Target, an ArsR-family transcriptional regulator from Dictyoglomus: MPKKENYTALSDEALQNMSDILKILAHPLRIKLIFILAQNSATVSDLLKILNVRQPNLSQHLTLLKRVKLLKTKREGKSVYYQLSHPEIRDLLESINEITKEIQR

Starting binder, a nanobody (VHH): QVQLQESGGGLVQPGGSLRLSCAASGFSFELYGMSWVRQAPGEGREWVSTIFAFNNITYYADSVKGRFTIARDNVKNTLYLLMDSLKSDDTAVYYCARGRGDERKYEYWGQGTQVTVSS

Modelled complex:
């Protein structure tokens, strides 16, 4: 019999990993962060201005997203820039947005 | 499908003004930051201005600060560039663009609108 990966089958581990990512995305501020960073990489200072939030709140979300490898950092001089590790996550969120619009008709 | 369509270019004298528009469709415009980029004859593309989603924070290239204003209307899905005190160096094709999460990378572009500043 073919292996599960040959059918793109979902193992219990894969299902758990998908669930974990979806839980991370289930927060309005983290959704906003993904859309902002889909435009440009940004420093914490930039993100504080764009989101109009306090630094401890932003830092918690950035730390979480970086820990699960949805964000990465790049140092340029004295500044640290955040970037999406997987820009395609923005497309997932856009699809979710389209679904929510259809549900609310 | 994502579509961006620029308009409002033309011939103008130095010191004159123009308003560029970009009609956007095929995506949830209000969720995205948008940029203007220009290309002069024989030159590479030059970033002009960006407006971010949510709080509408704006950024400008040094060459246009104080003269250009970027704005958006999320009800009409339209991006604007208000250009004042135009100079011959502003002559270029102006493009409306949606970024890709990396500096100077844009995944969608309009066809552009020509701005010519000449006496």
């Amino acid at each position: 019999m073919p292996k599960k990966e040959n059918y793109t089958a979902l193992s219990d581990e894969a299902l758990q990993n998908m669930s974990d990512i979806l839980k991370i995305l289930a927060h309005p501020l983290r959704i906003k962060l993904i859309f902002i960073l889909a435009q440009n990489s940004a420093t914490v200072s930039d993100l504080l201005k764009i989101l109009n939030v306090r630094q401890p709140n932003l830092s918690q979300h950035l730390t979480l997203l970086k820990r699960v490898k949805l964000l990465k950092t790049k140092r340029e001089g004295k500044s640290v820039y955040y970037q999406l590790s997987h820009p395609e996550i923005r497309d997932l969120l856009e699809s979710i947005n389209e679904i929510t619009k259809e549900i609310q008709r | 499908q994502v579509q961006l369509q620029e308009s409002g270019g033309g011939l103008v004298q130095p010191g004159g003004s123009l308003r560029l528009s970009c009609a956007a469709s095929g995506f949830s415009f209000e969720l995205y930051g948008m940029s203007w980029v220009r290309q002069a004859p024989g030159e590479g593309r030059e970033w002009v201005s960006t407006i971010f989603a949510f709080n509408n924070i704006t950024y400008y290239a040094d060459s246009v600060k104080g003269r250009f204003t970027i704005a958006r209307d999320n009800v009409k899905n339209t991006l604007y560039l208000l250009m004042d005190s135009l100079k011959s160096d502003d002559t270029a094709v102006y493009y409306c663009a949606r970024g890709r999460g990396d500096e100077r990378k844009y995944e969608y572009w309009g066809q552009g609108t020509q701005v010519t500043v000449s006496s």

The site is largely helical. In the starting complex, CDR1 of the binder faces target F35 and the stretch from R90 to K101. CDR2 covers target K32, F35, I36, Q39, K49 and I50, while CDR3 hydrogen-bonds to the backbone of target A38 and Q39. Numbering is sequential along each chain and follows no antibody scheme. All structures and outcomes here are computed predictions, and none is measured.

## Design 1: E30T

E30T in CDR1 ranks worse than the starting design. The glutamate only grazes target K101, and the threonine variant cannot be placed reliably. A lost attraction to the lysine may contribute.

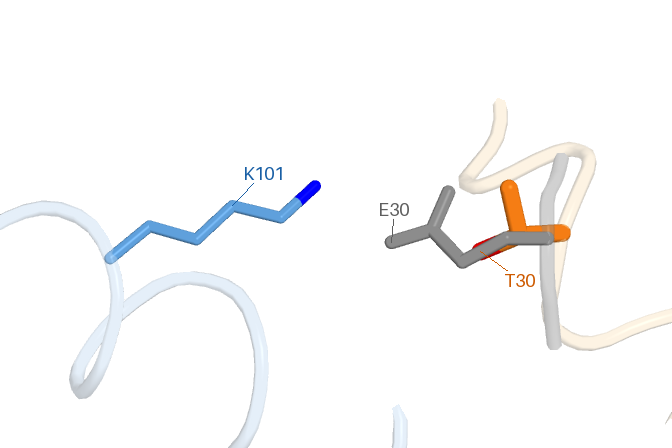
E30T near target K101, with the old side chain in gray, the new one in orange and the target residue in blue. Each close-up shows one of several predicted models, with close polar atoms joined by dashes; the text follows the consensus of the predictions, so the two can differ.

## Design 2: N55W

With N55W in CDR2, the binder comes out far behind the start. The asparagine hydrogen-bonds to the backbone of target K49 and I50 and rests against I50. The variant's pose is uncertain, but tryptophan may be too bulky here.

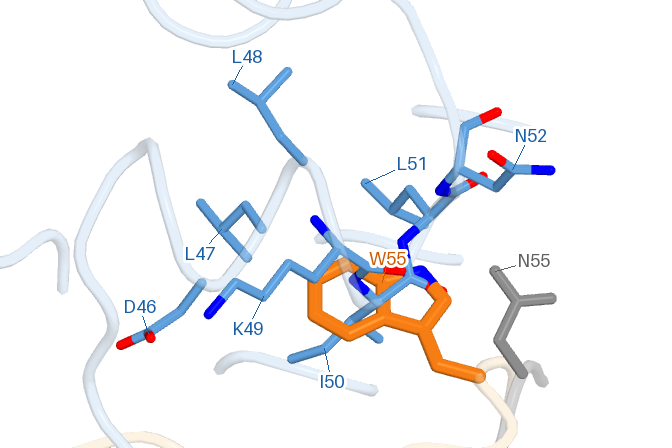
N55W laid onto the earlier pose, beside target residues D46 through N52.

## Design 3: R100W

The CDR3 mutation R100W ranks far better than the start and becomes the current lead. Arginine contributes only a backbone hydrogen bond to target A38. Tryptophan lies against target I36, Q39, N40, A42 and I50, hydrogen-bonds to the I36 backbone, and bonds through its own backbone to N40. Its broad ring and polar NH probably suit this partly hydrophobic patch.

The pose also shifts. Binder Y32 gains packing with target Q39 and E94 and a hydrogen bond to E94. Binder S28 loses its backbone bond to target E94 and its bond to K101, and binder S35 loses its bond to target Q39.

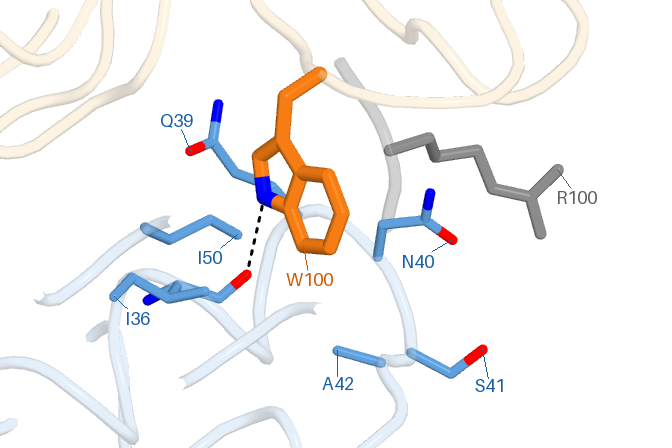
R100W among target I36, Q39, N40, A42 and I50, with the old binder laid onto the new pose.

## Design 4: D102L

D102L in CDR3 is far inferior to the current lead by the score. The aspartate makes only marginal contact with target N40, and the leucine variant has no dependable pose. The contacts do not explain so large a drop.

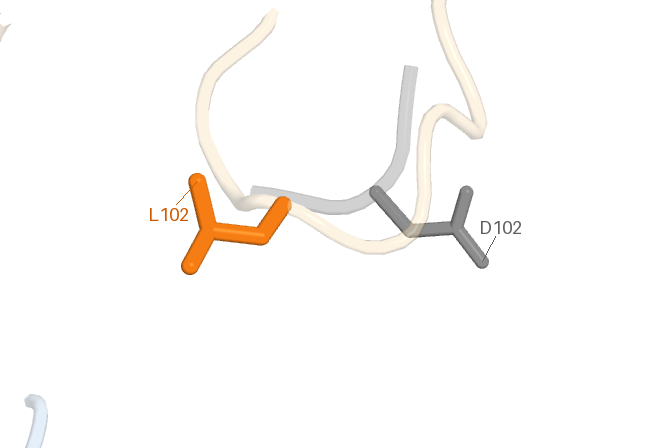
D102L, with no target residue close enough to be drawn.

## Design 5: S28M

S28M in CDR1 comes out far behind in the prediction. Serine's hydrogen bond to target E94 gives way to methionine packing against target E94, N97 and E98. Binder Y32 also loses its packing with target E94, and binder K105 its bond to target N40. This polar, acidic helix face seems to prefer a small hydroxyl to a long nonpolar chain.

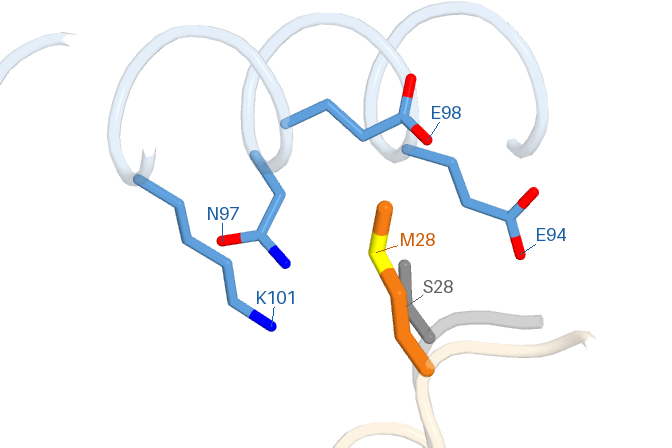
S28M beside target E94, N97, E98 and K101.

## Design 6: F54Q

The design carrying F54Q in CDR2 ranks far worse than the current lead. Phenylalanine sits against target K32 and I36, whereas the glutamine variant is not positioned with confidence. A polar amide is probably a poor substitute for the ring on this nonpolar surface.

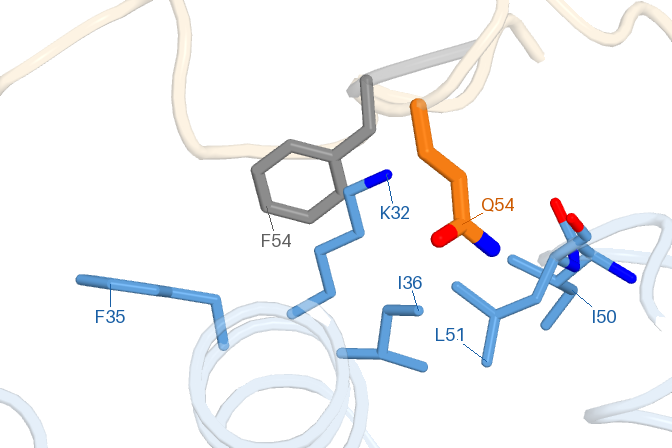
F54Q laid onto the earlier pose, with target K32, F35, I36, I50 and L51.

## Design 7: R104D

R104D in CDR3 ranks about level with the current lead and is not kept. Neither side chain touches the target consistently, although binder K105 gains packing against target N40. The position appears to tolerate charge reversal because it lies outside the contact surface.

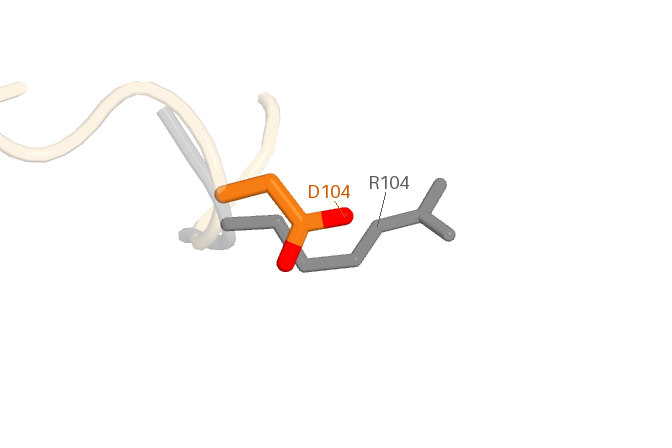
R104D, with no target residue within drawing range.

## Design 8: K105L

By the score, K105L in CDR3 is inferior to the current lead. Lysine hydrogen-bonds to target N40, a loop residue that leucine merely brushes. Leucine's side chain has no donor group, which plausibly accounts for the decline.

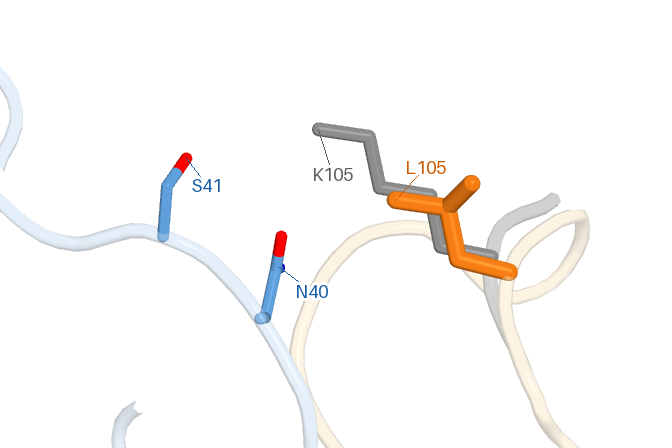
K105L near target N40 and S41.

## Design 9: F52L

F52L in CDR2 ranks worse. Both side chains lean on target I50, so no lost contact explains the result. The larger, flat ring may simply cover the isoleucine better.

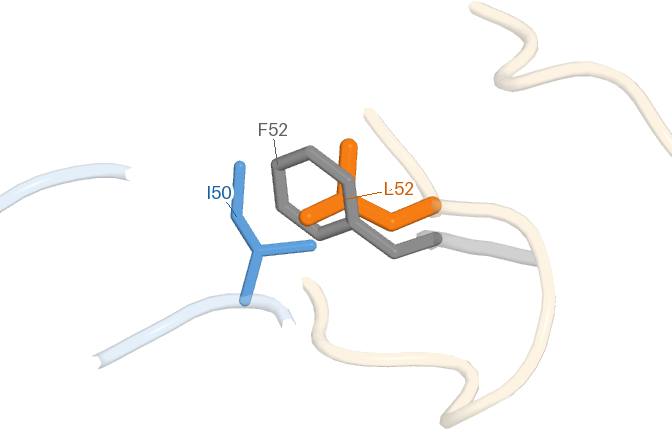
F52L next to target I50.

## Design 10: N55Y

N55Y in CDR2 comes out ahead in the prediction and joins R100W in the current lead. In the shifted pose, asparagine only skims target I50, L51 and N52. Tyrosine packs against target K32, L51 and N52 and hydrogen-bonds to K32. A single ring with a hydroxyl may fit where tryptophan does not, although N55W is scored in the starting background, so the comparison is imperfect.

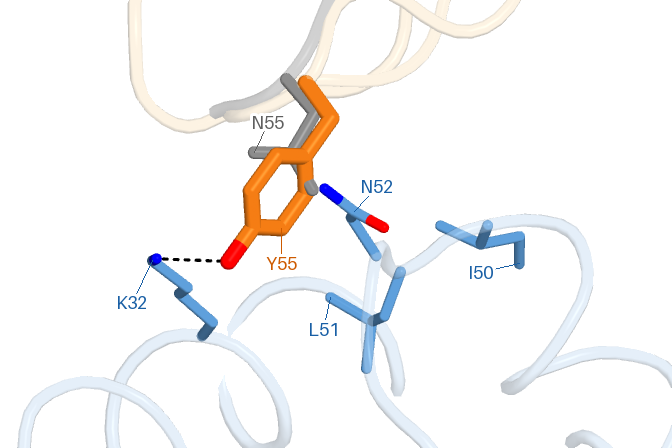
N55Y with target K32, I50, L51 and N52.

## Design 11: Y32R

Against the new lead, Y32R in CDR1 ranks far worse. Tyrosine contacts target F35, Q39, R90 and E94 and hydrogen-bonds to E94. No trustworthy pose emerges with arginine, which removes the ring and may bring a positive charge too near target R90.

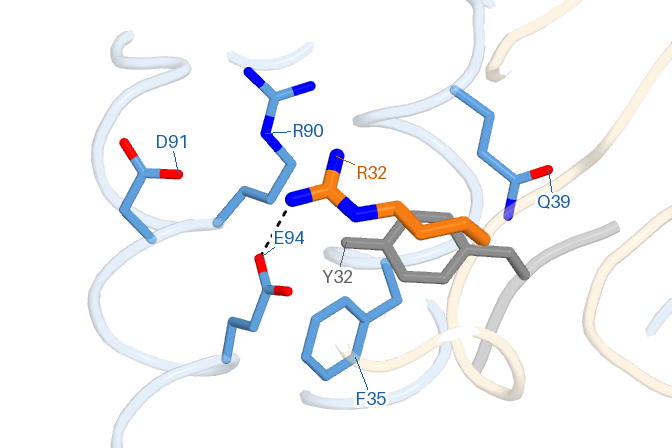
Y32R among target F35, Q39, R90, D91 and E94.

## Design 12: L31N

L31N in CDR1 falls far behind the current lead. Leucine nestles against target F35 and N97, while the placement of the asparagine variant remains unresolved. The two side chains are similar in size, suggesting that hydrophobic character is what matters.

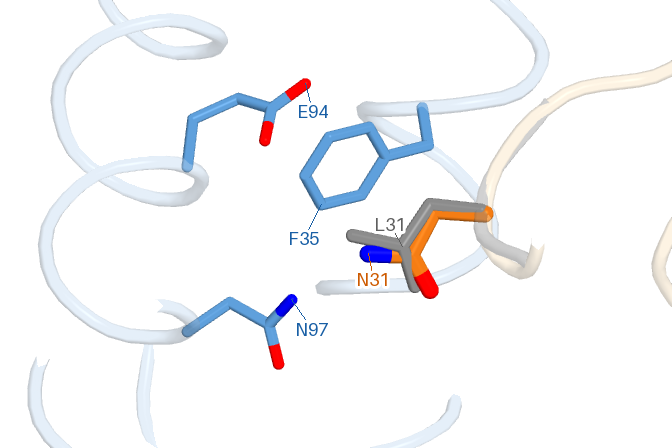
L31N laid onto the earlier pose, near target F35, E94 and N97.

## Design 13: Y32L

The CDR1 mutation Y32L is inferior by the score. Leucine keeps the packing with target Q39 but gives up F35, R90 and E94, and binder S28 loses its hydrogen bond to target E98. A shorter aliphatic side chain apparently cannot span the surface that tyrosine covers.

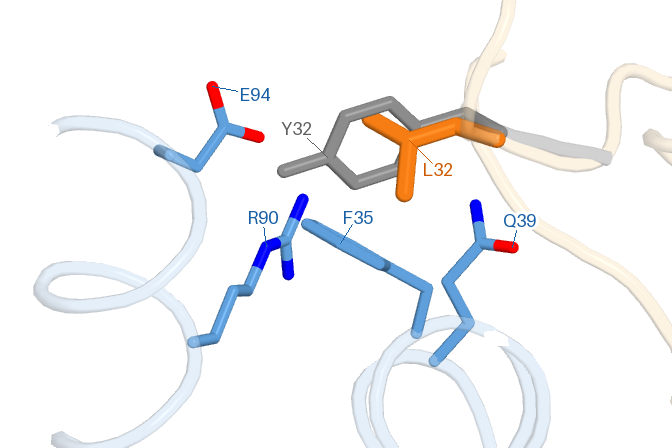
Y32L beside target F35, Q39, R90 and E94.

## Design 14: E30R

E30R in CDR1 ranks far worse than the current lead. In this background, glutamate hydrogen-bonds to target N97 and forms a salt bridge with target K101. Arginine keeps the hydrogen bond but loses the bridge, and binder Y32 loses its packing with target F35. Together with E30T, this suggests a preference for negative charge opposite the lysine.

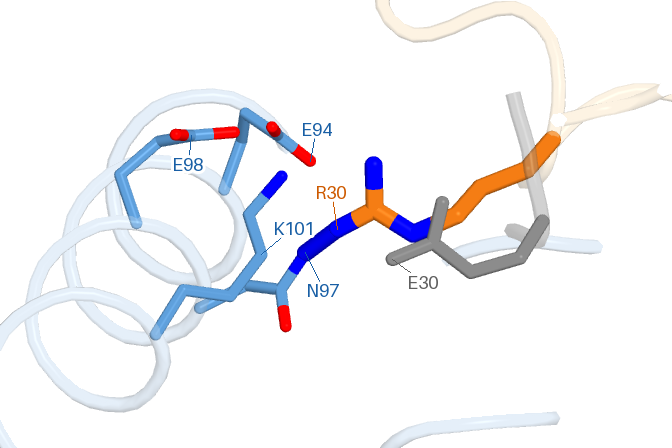
E30R with target E94, N97, E98 and K101.

## Design 15: Y32N

With Y32N in CDR1, the design comes out behind. Asparagine hydrogen-bonds to target Q39 and R90 and still packs against Q39, but it lacks tyrosine's contacts with F35 and E94. Binder S28 again loses its bond to target E98. The new polar contacts seem not to compensate for the ring and its hydroxyl.

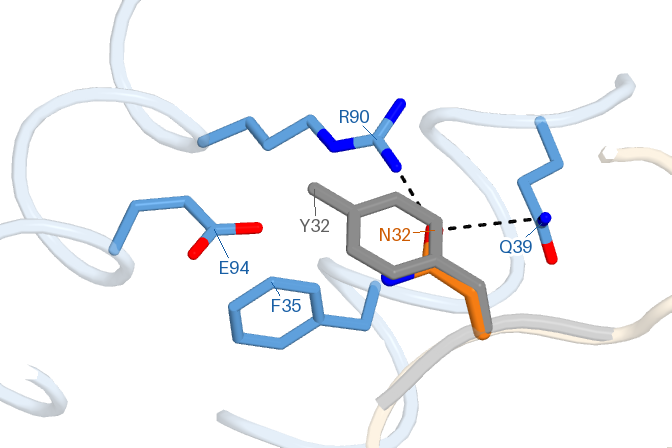
Y32N near target F35, Q39, R90 and E94.

## Design 16: Y55G

Y55G in CDR2 is inferior to the current lead by the score. Glycine makes no lasting contact, forfeiting the hydrogen bond to target K32 and the packing with K32, L51 and N52. This supports a direct contribution from the tyrosine side chain.

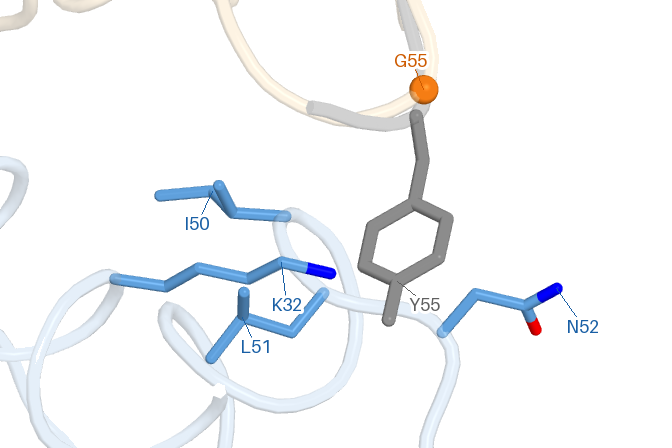
Y55G beside target K32, I50, L51 and N52.

## Design 17: I57G

I57G in CDR2 ranks worse. Isoleucine rests on target I50, whereas glycine has no persistent partner, and binder Y55 loses its hydrogen bond to target K32. The isoleucine may both cover the target and steady its own loop.

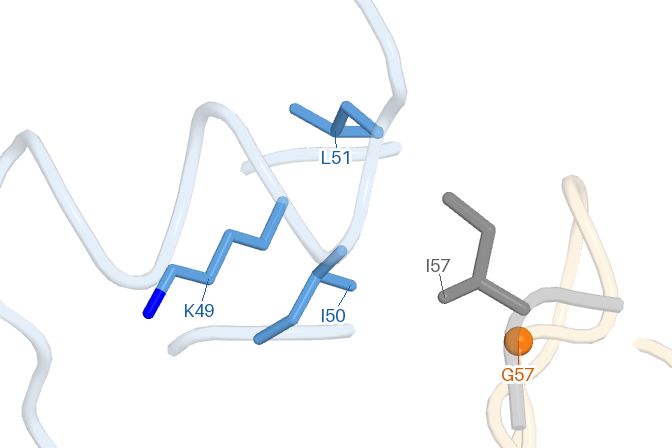
I57G near target K49, I50 and L51.

## Final design and target preferences

The best design overall is R100W/N55Y, which ranks far better than the start and has a confidently predicted interface.

Final sequence: QVQLQESGGGLVQPGGSLRLSCAASGFSFELYGMSWVRQAPGEGREWVSTIFAFYNITYYADSVKGRFTIARDNVKNTLYLLMDSLKSDDTAVYYCARGWGDERKYEYWGQGTQVTVSS

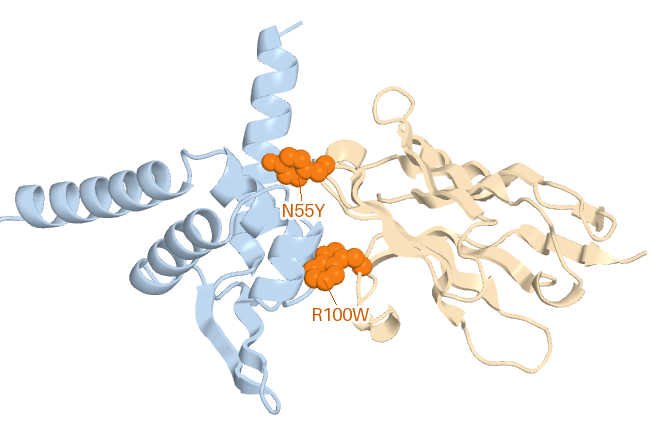
The whole final complex, with the target in pale blue, the binder in pale orange and the side chains from R100W/N55Y as orange spheres.

The predictions favor aromatic and aliphatic cover over target F35, I36 and I50. On the binder, W100 supplies the largest gain, combining broad packing with hydrogen bonds. Phenylalanine is preferred at positions 52 and 54, leucine at 31 and isoleucine at 57. Tyrosine is the best residue tried at binder positions 32 and 55, where it both packs and hydrogen-bonds, reaching target E94 and K32 respectively.

Around this core, the predictions favor matched polar groups: binder S28 facing target E94, N97 and E98, binder E30 opposite target K101, and binder K105 donating to target N40. They also favor keeping binder D102, for reasons the contacts leave unclear, while position 104 accepts either charge. They disfavor polar replacements at binder positions 31 and 54, nonpolar ones at 28, 102 and 105, and loss of the acid at 30 or the ring at 32, as well as tryptophan at 55 in the starting background and glycine at 55 or 57.